Student: The target is a helix-turn-helix transcriptional regulator from Sphingomonadaceae: MIISQLLDAQPHLTTRECEILECVALGMSAKEIARHVSLAPRTVERYIENMRLKMHARNSAHMVACGVFYGVIHVPS

The starting antibody Fv, with heavy (HC) and light (LC) chains each numbered sequentially, is: VH: QVQLVQSGAEVKKPGASVKVSCKAFGYTFTSHNIHWVRQAPGQGLEWVGRINPSVGVTKYAQKFQGRVTMTRDTSISTAYMELSRLRSDDTAVYYCARGDGFTGGRNLAVWGQGTMVTVSS VL: DIQMTQSPSSVSASVGDRVTIACRASQDVDGYVNWYQQRPGKAPQLLIYAANKLQSGVPSRFSGSGSGTDFTLTINSLQPEDFATYYCQQVDSLPLTFGGGTKLEIK

Backbone model:
């Protein structure tokens, strides 16, 4: 897999989407994210599902991995 | 003290390339994106692109796609912007800025001092 | 690309005045608009982020408001050091885009 080819196809995420994706990467539940970003939990679930579909991810773990790989988010260790 | 320090002014002829450096101080270089913004004399601000220094991933404004290359050297906490096939309307001050905010930060809170690039025949 | 239309392009005002600068996005940017001040010969400085949040160290006479497409920067009780050019910027989507700027001249 050539990283440069994937970077050319990287998804377009809004700032709100990037904020939520980072929260998912930190292991937060939709309820926890909702409190953090001041949204309803149902709204957070819709953001997560829409991002997953936009990124062609099979699940949240795959979505997070893609986000880090595309350089859309930073995940501190 | 968070600080970005840029390389000095450059005078170039049309068709040449320029590479501007931006050295970061006072924070973990790979934890924030570096953005590049330019300003032609007497004109407004124009976003050129950004780099995620952790992974080296870039995004460029369409206008610069194919002429700009953004890189970094994490061992010396330095970002670079190279602009090729220069023309007179590339004459501008080029700024680097650190993106603050949530991860992937887009709030340009810390700016370098700017690098004047003059393209003249 | 999201266009940011800033008005007025220039304004003349006196010390102590209240000045309002407007910025309109070509599409909904939620609250992701920043405001910058640029003094002649200097790099821009962040004043306001997320439409209405004051950056650390910025005087409280500066405030921001708006959401969606319409945004406003307000300077209450204008001071001589506020002579500068002001830019809005949407940060919702890449490419990040700036308004055309508003030059504030002190009478």

Tutor: All structures and binding effects here are predicted, not measured.

Student: The first step combines HC F102L, HC R106A and LC V91L. What do the original residues touch?

Tutor: HC F102 lies against target E19, E22 and C23, HC R106 hydrogen-bonds to target L13 and T15, and the LC V91 backbone bonds to T15. The variant ranks far lower than its parent, the best design so far. No reliable pose emerges, so the cause is uncertain.

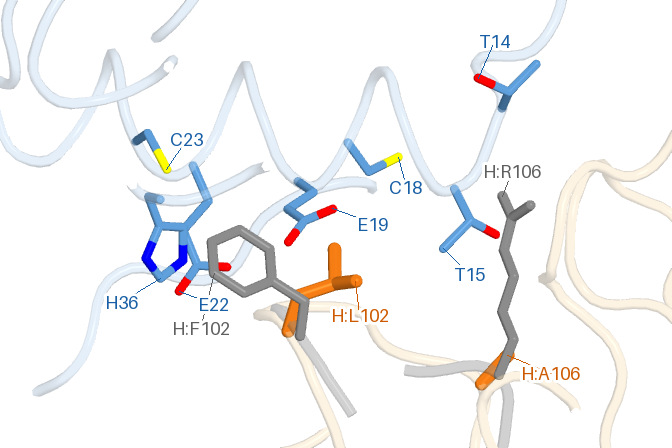
HC F102L and R106A near target T15, E19 and E22, with old side chains gray, new ones orange and target residues blue. The close-ups each come from a single predicted structure, whose polar contacts are dashed; the text counts only contacts that most of the models share.

Student: What about HC S31T and G104L, where the originals graze target H74 and V72, respectively?

Tutor: This ranks worse, without a dependable pose. Leucine may crowd a spot that suits glycine.

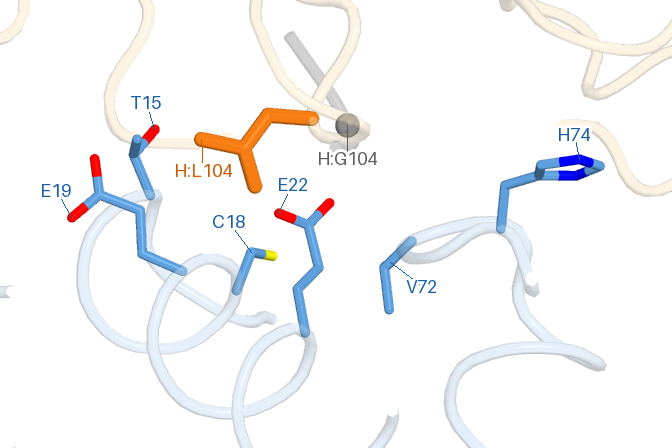
HC G104L beside target C18, E22 and V72.

Student: Next come HC N52S and LC S93R. The asparagine bonds to target G71's backbone, and the serine brushes target H12 and T14.

Tutor: The ranking is essentially unchanged, and the parent stays. LC R93 rests on target T14. HC S52 loses the bond, but HC N33 and R50 reach the backbones of target G71 and Y70, perhaps compensating.

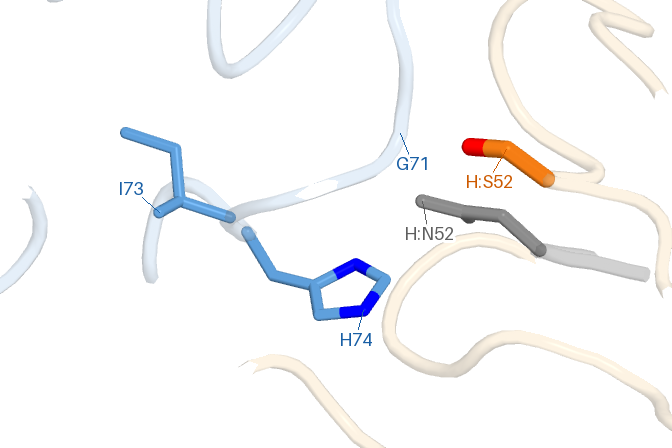
HC N52S with target G71, I73 and H74.

Student: And HC S31H and H32R with LC D30I and Y32H?

Tutor: Both HC originals skim target H74. LC D30 forms a salt bridge with target R16, while LC Y32 contacts target T15 and R16 and bonds to E19. The modelled interface deteriorates sharply. There is no trustworthy pose, though disruption around R16 is plausible.

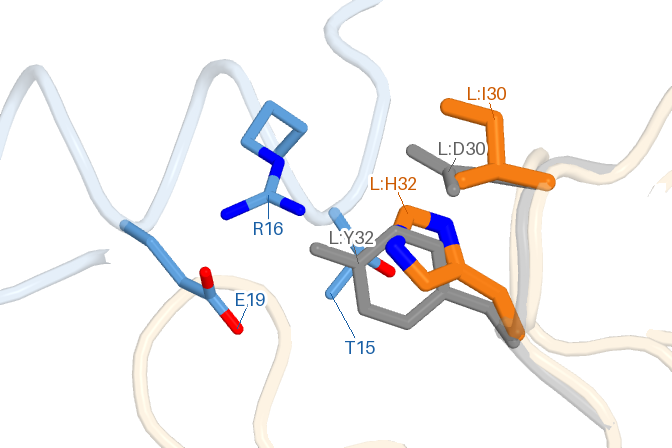
LC Y32H and D30I, laid onto the parent's pose, near target T15, R16 and E19.

Student: How do HC S31F and R106K fare with LC D92E and L94I?

Tutor: HC S31 and LC L94 graze target H74 and H12, HC R106 bonds to target L13 and T15, and LC D92 meets target T14 and T15. The combination is inferior by the score. The HC F31 backbone bonds to H74, but HC K106 loses L13 and LC E92 loses T14. Preserving charge may be insufficient when side-chain shape changes.

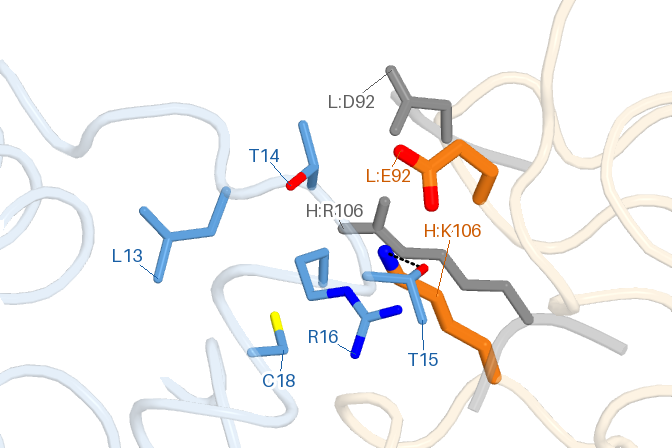
LC D92E and HC R106K beside target L13, T14 and T15.

Student: What of HC S54Q and T103S? HC S54 has no lasting contact, while HC T103 lies against target E22 and bonds to it through the backbone.

Tutor: The modelled interface improves, and this becomes the parent. HC Q54 reaches target H74 and V75, bonding to V75's backbone. HC S103 keeps the E22 bond and adds one to target C18's backbone. Glutamine's reach, serine's compactness or both could be responsible.

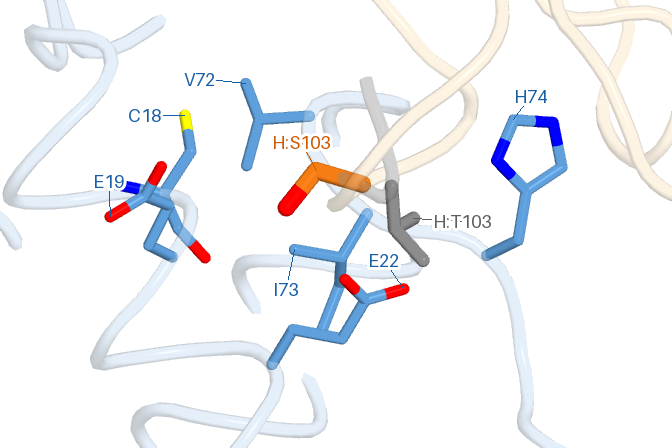
HC T103S among target C18, E19 and E22.

Student: Then HC V55Y, F102S and G104N?

Tutor: HC V55 brushes target V68 and G71, HC F102 covers target E19, E22 and H36, and the HC G104 backbone bonds to target H74. This step ranks lower. Tyrosine settles on V68 and asparagine on target C18 and V72, but serine hardly reaches the glutamates, and HC N52 and Q54 lose bonds to the target backbone. Those losses probably outweigh the added packing.

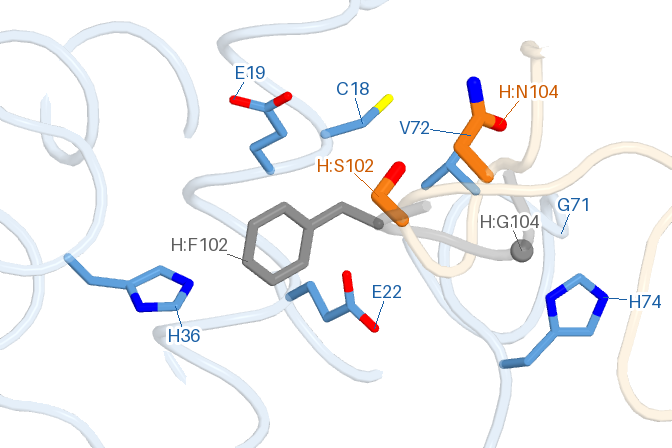
HC G104N and F102S near target C18, E19, E22 and V72.

Student: Consider HC S31E, Q54I, F102L and R106E. In order, the originals meet target H74 faintly; H74 and V75; E19, E22 and H36; and T15.

Tutor: They are computed to be strongly unfavorable together, with no reliable pose. Reversing arginine's charge near the target's glutamates might contribute.

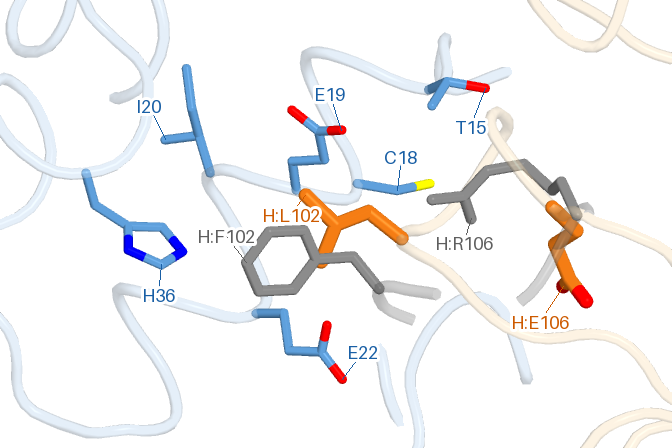
HC F102L and R106E, laid onto the parent's pose, near target T15, E19 and E22.

Student: What happens with HC N52Y and LC D30Q? The asparagine bonds to target G71 and H74, and the aspartate pairs with target R16.

Tutor: The pair ranks worse. Tyrosine only leans on G71, glutamine substitutes a neutral hydrogen bond for the salt bridge, and HC N33 and Q54 lose contact with H74. Either bulk or lost charge could matter.

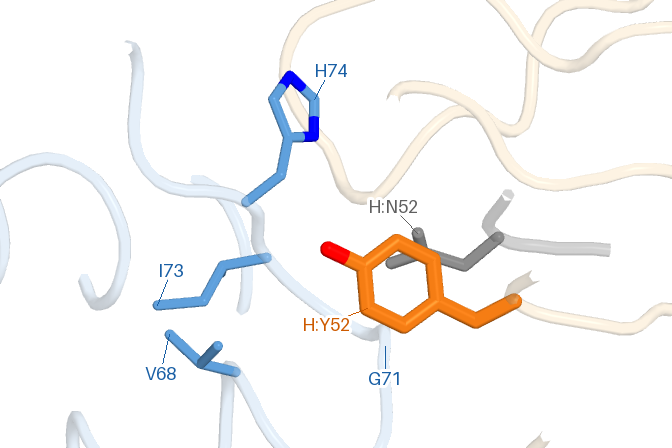
HC N52Y beside target V68, G71 and H74.

Student: And HC N52P and G104A with LC Y32F? Both HC originals bond to target H74, the asparagine also to G71, and the tyrosine to target R16 and E19.

Tutor: The result is about level, so the parent remains. Proline touches G71, alanine meets target C18, and phenylalanine keeps tyrosine's packing without its bonds. HC Q54 loses its contacts. Nonpolar packing may offset these losses.

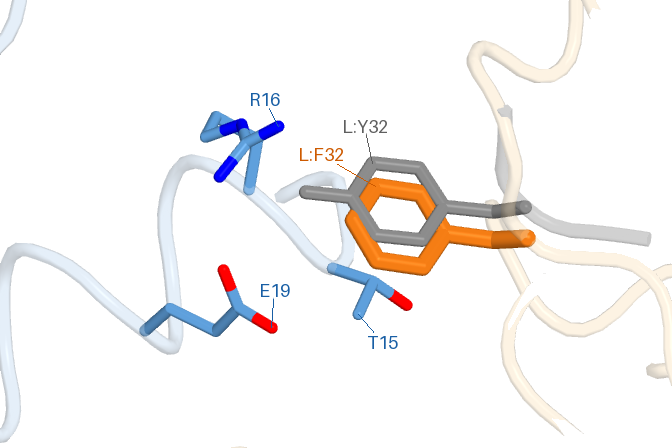
LC Y32F with target T15, R16 and E19.

Student: Next are HC R50H and LC D92S. The arginine skims target Q10 and G71, while the aspartate rests on target T14 and bonds through its backbone to T15.

Tutor: The variant ranks about equal and is not kept. Histidine makes no stable contact, and the LC D30 salt bridge disappears. Serine retains the backbone bonds to T15, which may explain the tolerance.

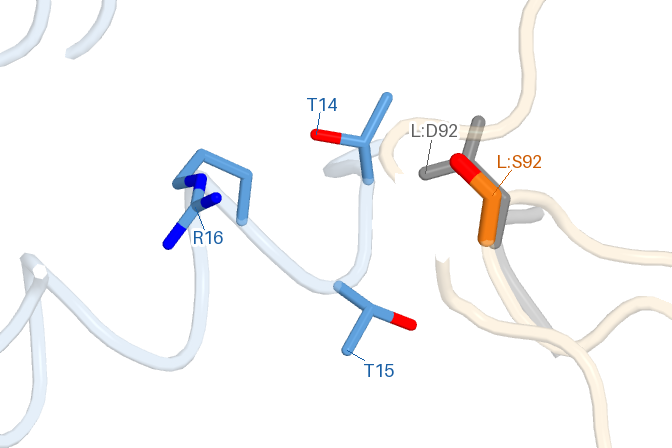
LC D92S near target T14, T15 and R16.

Student: How about HC H32Y and Q54K with LC V91I? The histidine grazes target H74, the glutamine holds target H74 and V75, and the valine's backbone bonds to target T15.

Tutor: This is superior by the score, and all three carry forward. Tyrosine and isoleucine keep the earlier contacts, while lysine has no steady partner. Elsewhere, HC S31, S103 and G104 gain bonds to target H74, E19 and E22, respectively, though the bond to target C18 goes. The replaced residues' own contacts don't explain the gain; the loops may settle differently.

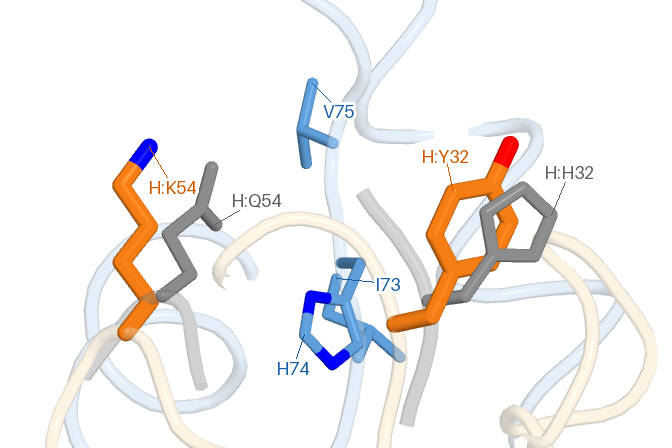
HC Q54K and H32Y beside target I73, H74 and V75.

Student: What follows from the reversions HC Y32H and K54Q, plus HC G101F and LC G31K? Of the outgoing residues, only the tyrosine touches the target, lightly at H74.

Tutor: The design ranks higher and becomes the parent. HC Q54 regains target H74 and V75, HC F101 brushes target E22, and LC D92 adds a bond to target T15. LC K31 sits near target R16, a possible repulsion. The recovered contacts may help, but no replacement is tested alone.

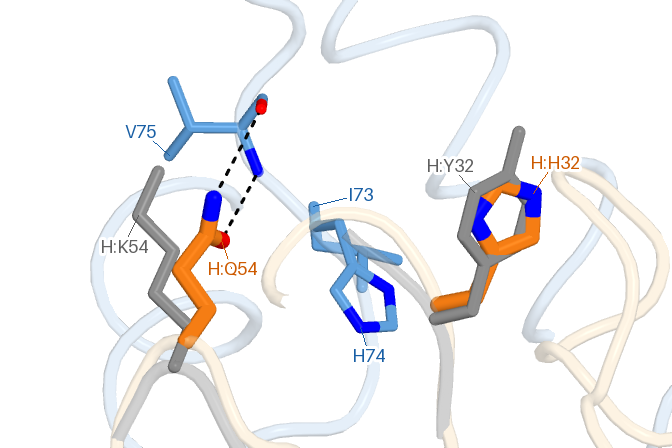
HC K54Q and Y32H beside target I73, H74 and V75.

Student: And HC P53T and R106T? The proline skims target H74, and the arginine bonds to target L13 and T15.

Tutor: The modelled interface deteriorates greatly. HC T53 still skims H74, but HC T106 scarcely reaches T15, and HC N33 and N52 lose their H74 bonds. Threonine is probably too short to stand in for arginine, and removing proline may loosen its loop.

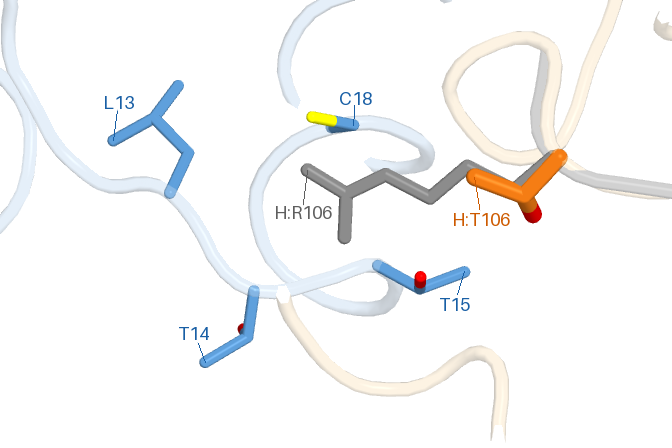
HC R106T near target L13, T14 and T15.

Student: What about HC Q54A and V57Y? The glutamine holds target H74 and V75, and the valine sits against target Y70.

Tutor: That ranks much worse. Alanine loses glutamine's contacts, while tyrosine bonds to target L7's backbone and spreads over Q10, F69 and Y70. LC D92 also slips off target T14. Since losing glutamine's contacts is tolerated in other steps, the larger ring may be shifting the fit.

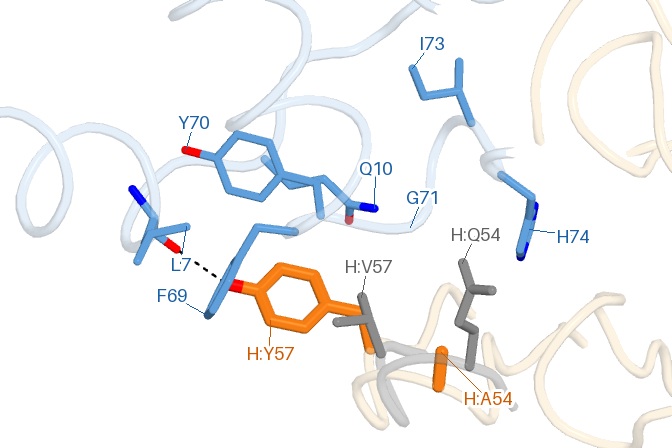
HC V57Y and Q54A among target L7, Q10, Y70 and H74.

Student: How do HC H32I, R50L and K59Q do with LC D92E? The HC originals graze target H74, G71 and H12, respectively, and the aspartate engages target T14 and T15.

Tutor: They are computed to be highly unfavorable. Isoleucine packs against H74, leucine has no steady contact, and glutamine remains peripheral. LC E92 keeps only part of the bonding to T15, and HC N52 and Q54 lose contact with H74. The added packing apparently cannot replace that polar fit.

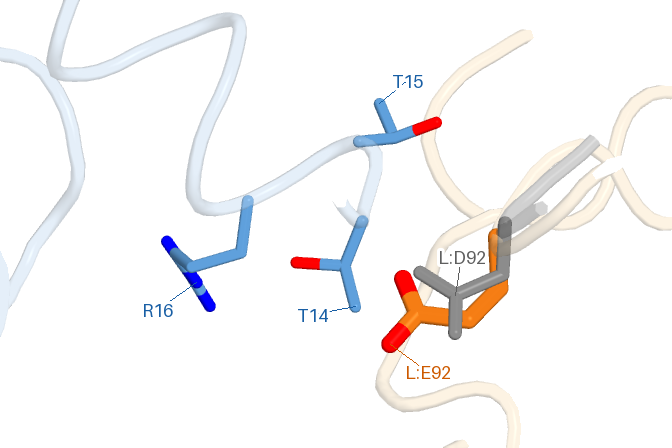
LC D92E with target T14, T15 and R16.

Student: Which design ranks highest overall?

Tutor: The one carrying HC S54Q, G101F and T103S with LC G31K and V91I. It ranks far higher than the start, with a confidently predicted interface: VH: QVQLVQSGAEVKKPGASVKVSCKAFGYTFTSHNIHWVRQAPGQGLEWVGRINPQVGVTKYAQKFQGRVTMTRDTSISTAYMELSRLRSDDTAVYYCARGDFFSGGRNLAVWGQGTMVTVSS VL: DIQMTQSPSSVSASVGDRVTIACRASQDVDKYVNWYQQRPGKAPQLLIYAANKLQSGVPSRFSGSGSGTDFTLTINSLQPEDFATYYCQQIDSLPLTFGGGTKLEIK

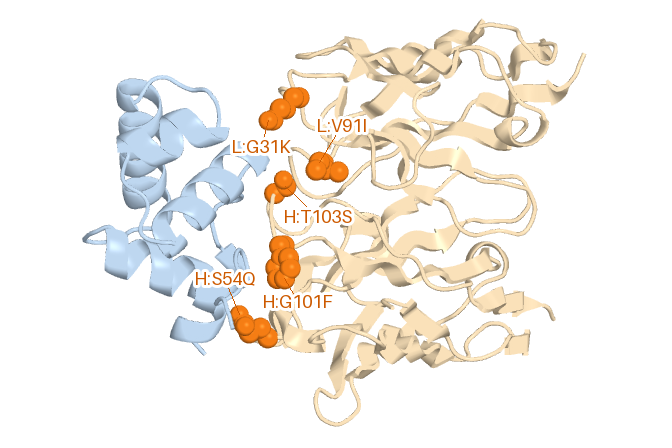
The final complex, with the target pale blue, the binder pale orange and side chains that differ from the start as orange spheres.

Student: What does this target want from a binder?

Tutor: Because replacements come in groups, each preference is an inference. Around target L13 to R16, the predictions favor long, hydrogen-bonding arginine at HC 106, backbone bonds from LC 91 and 92, and tyrosine or phenylalanine at LC 32. Aspartate suits LC 30, although its salt bridge seems dispensable. Beside target E19 and E22, they favor phenylalanine at HC 102 and small residues at HC 103 and 104. Along target Y70 to V75, they favor compact residues at HC 52 and 57, with a long polar one at HC 54.

They disfavor combinations that replace HC R106 or F102, lengthen LC D92 to glutamate, or put bulky side chains at HC 52, 57 or 104.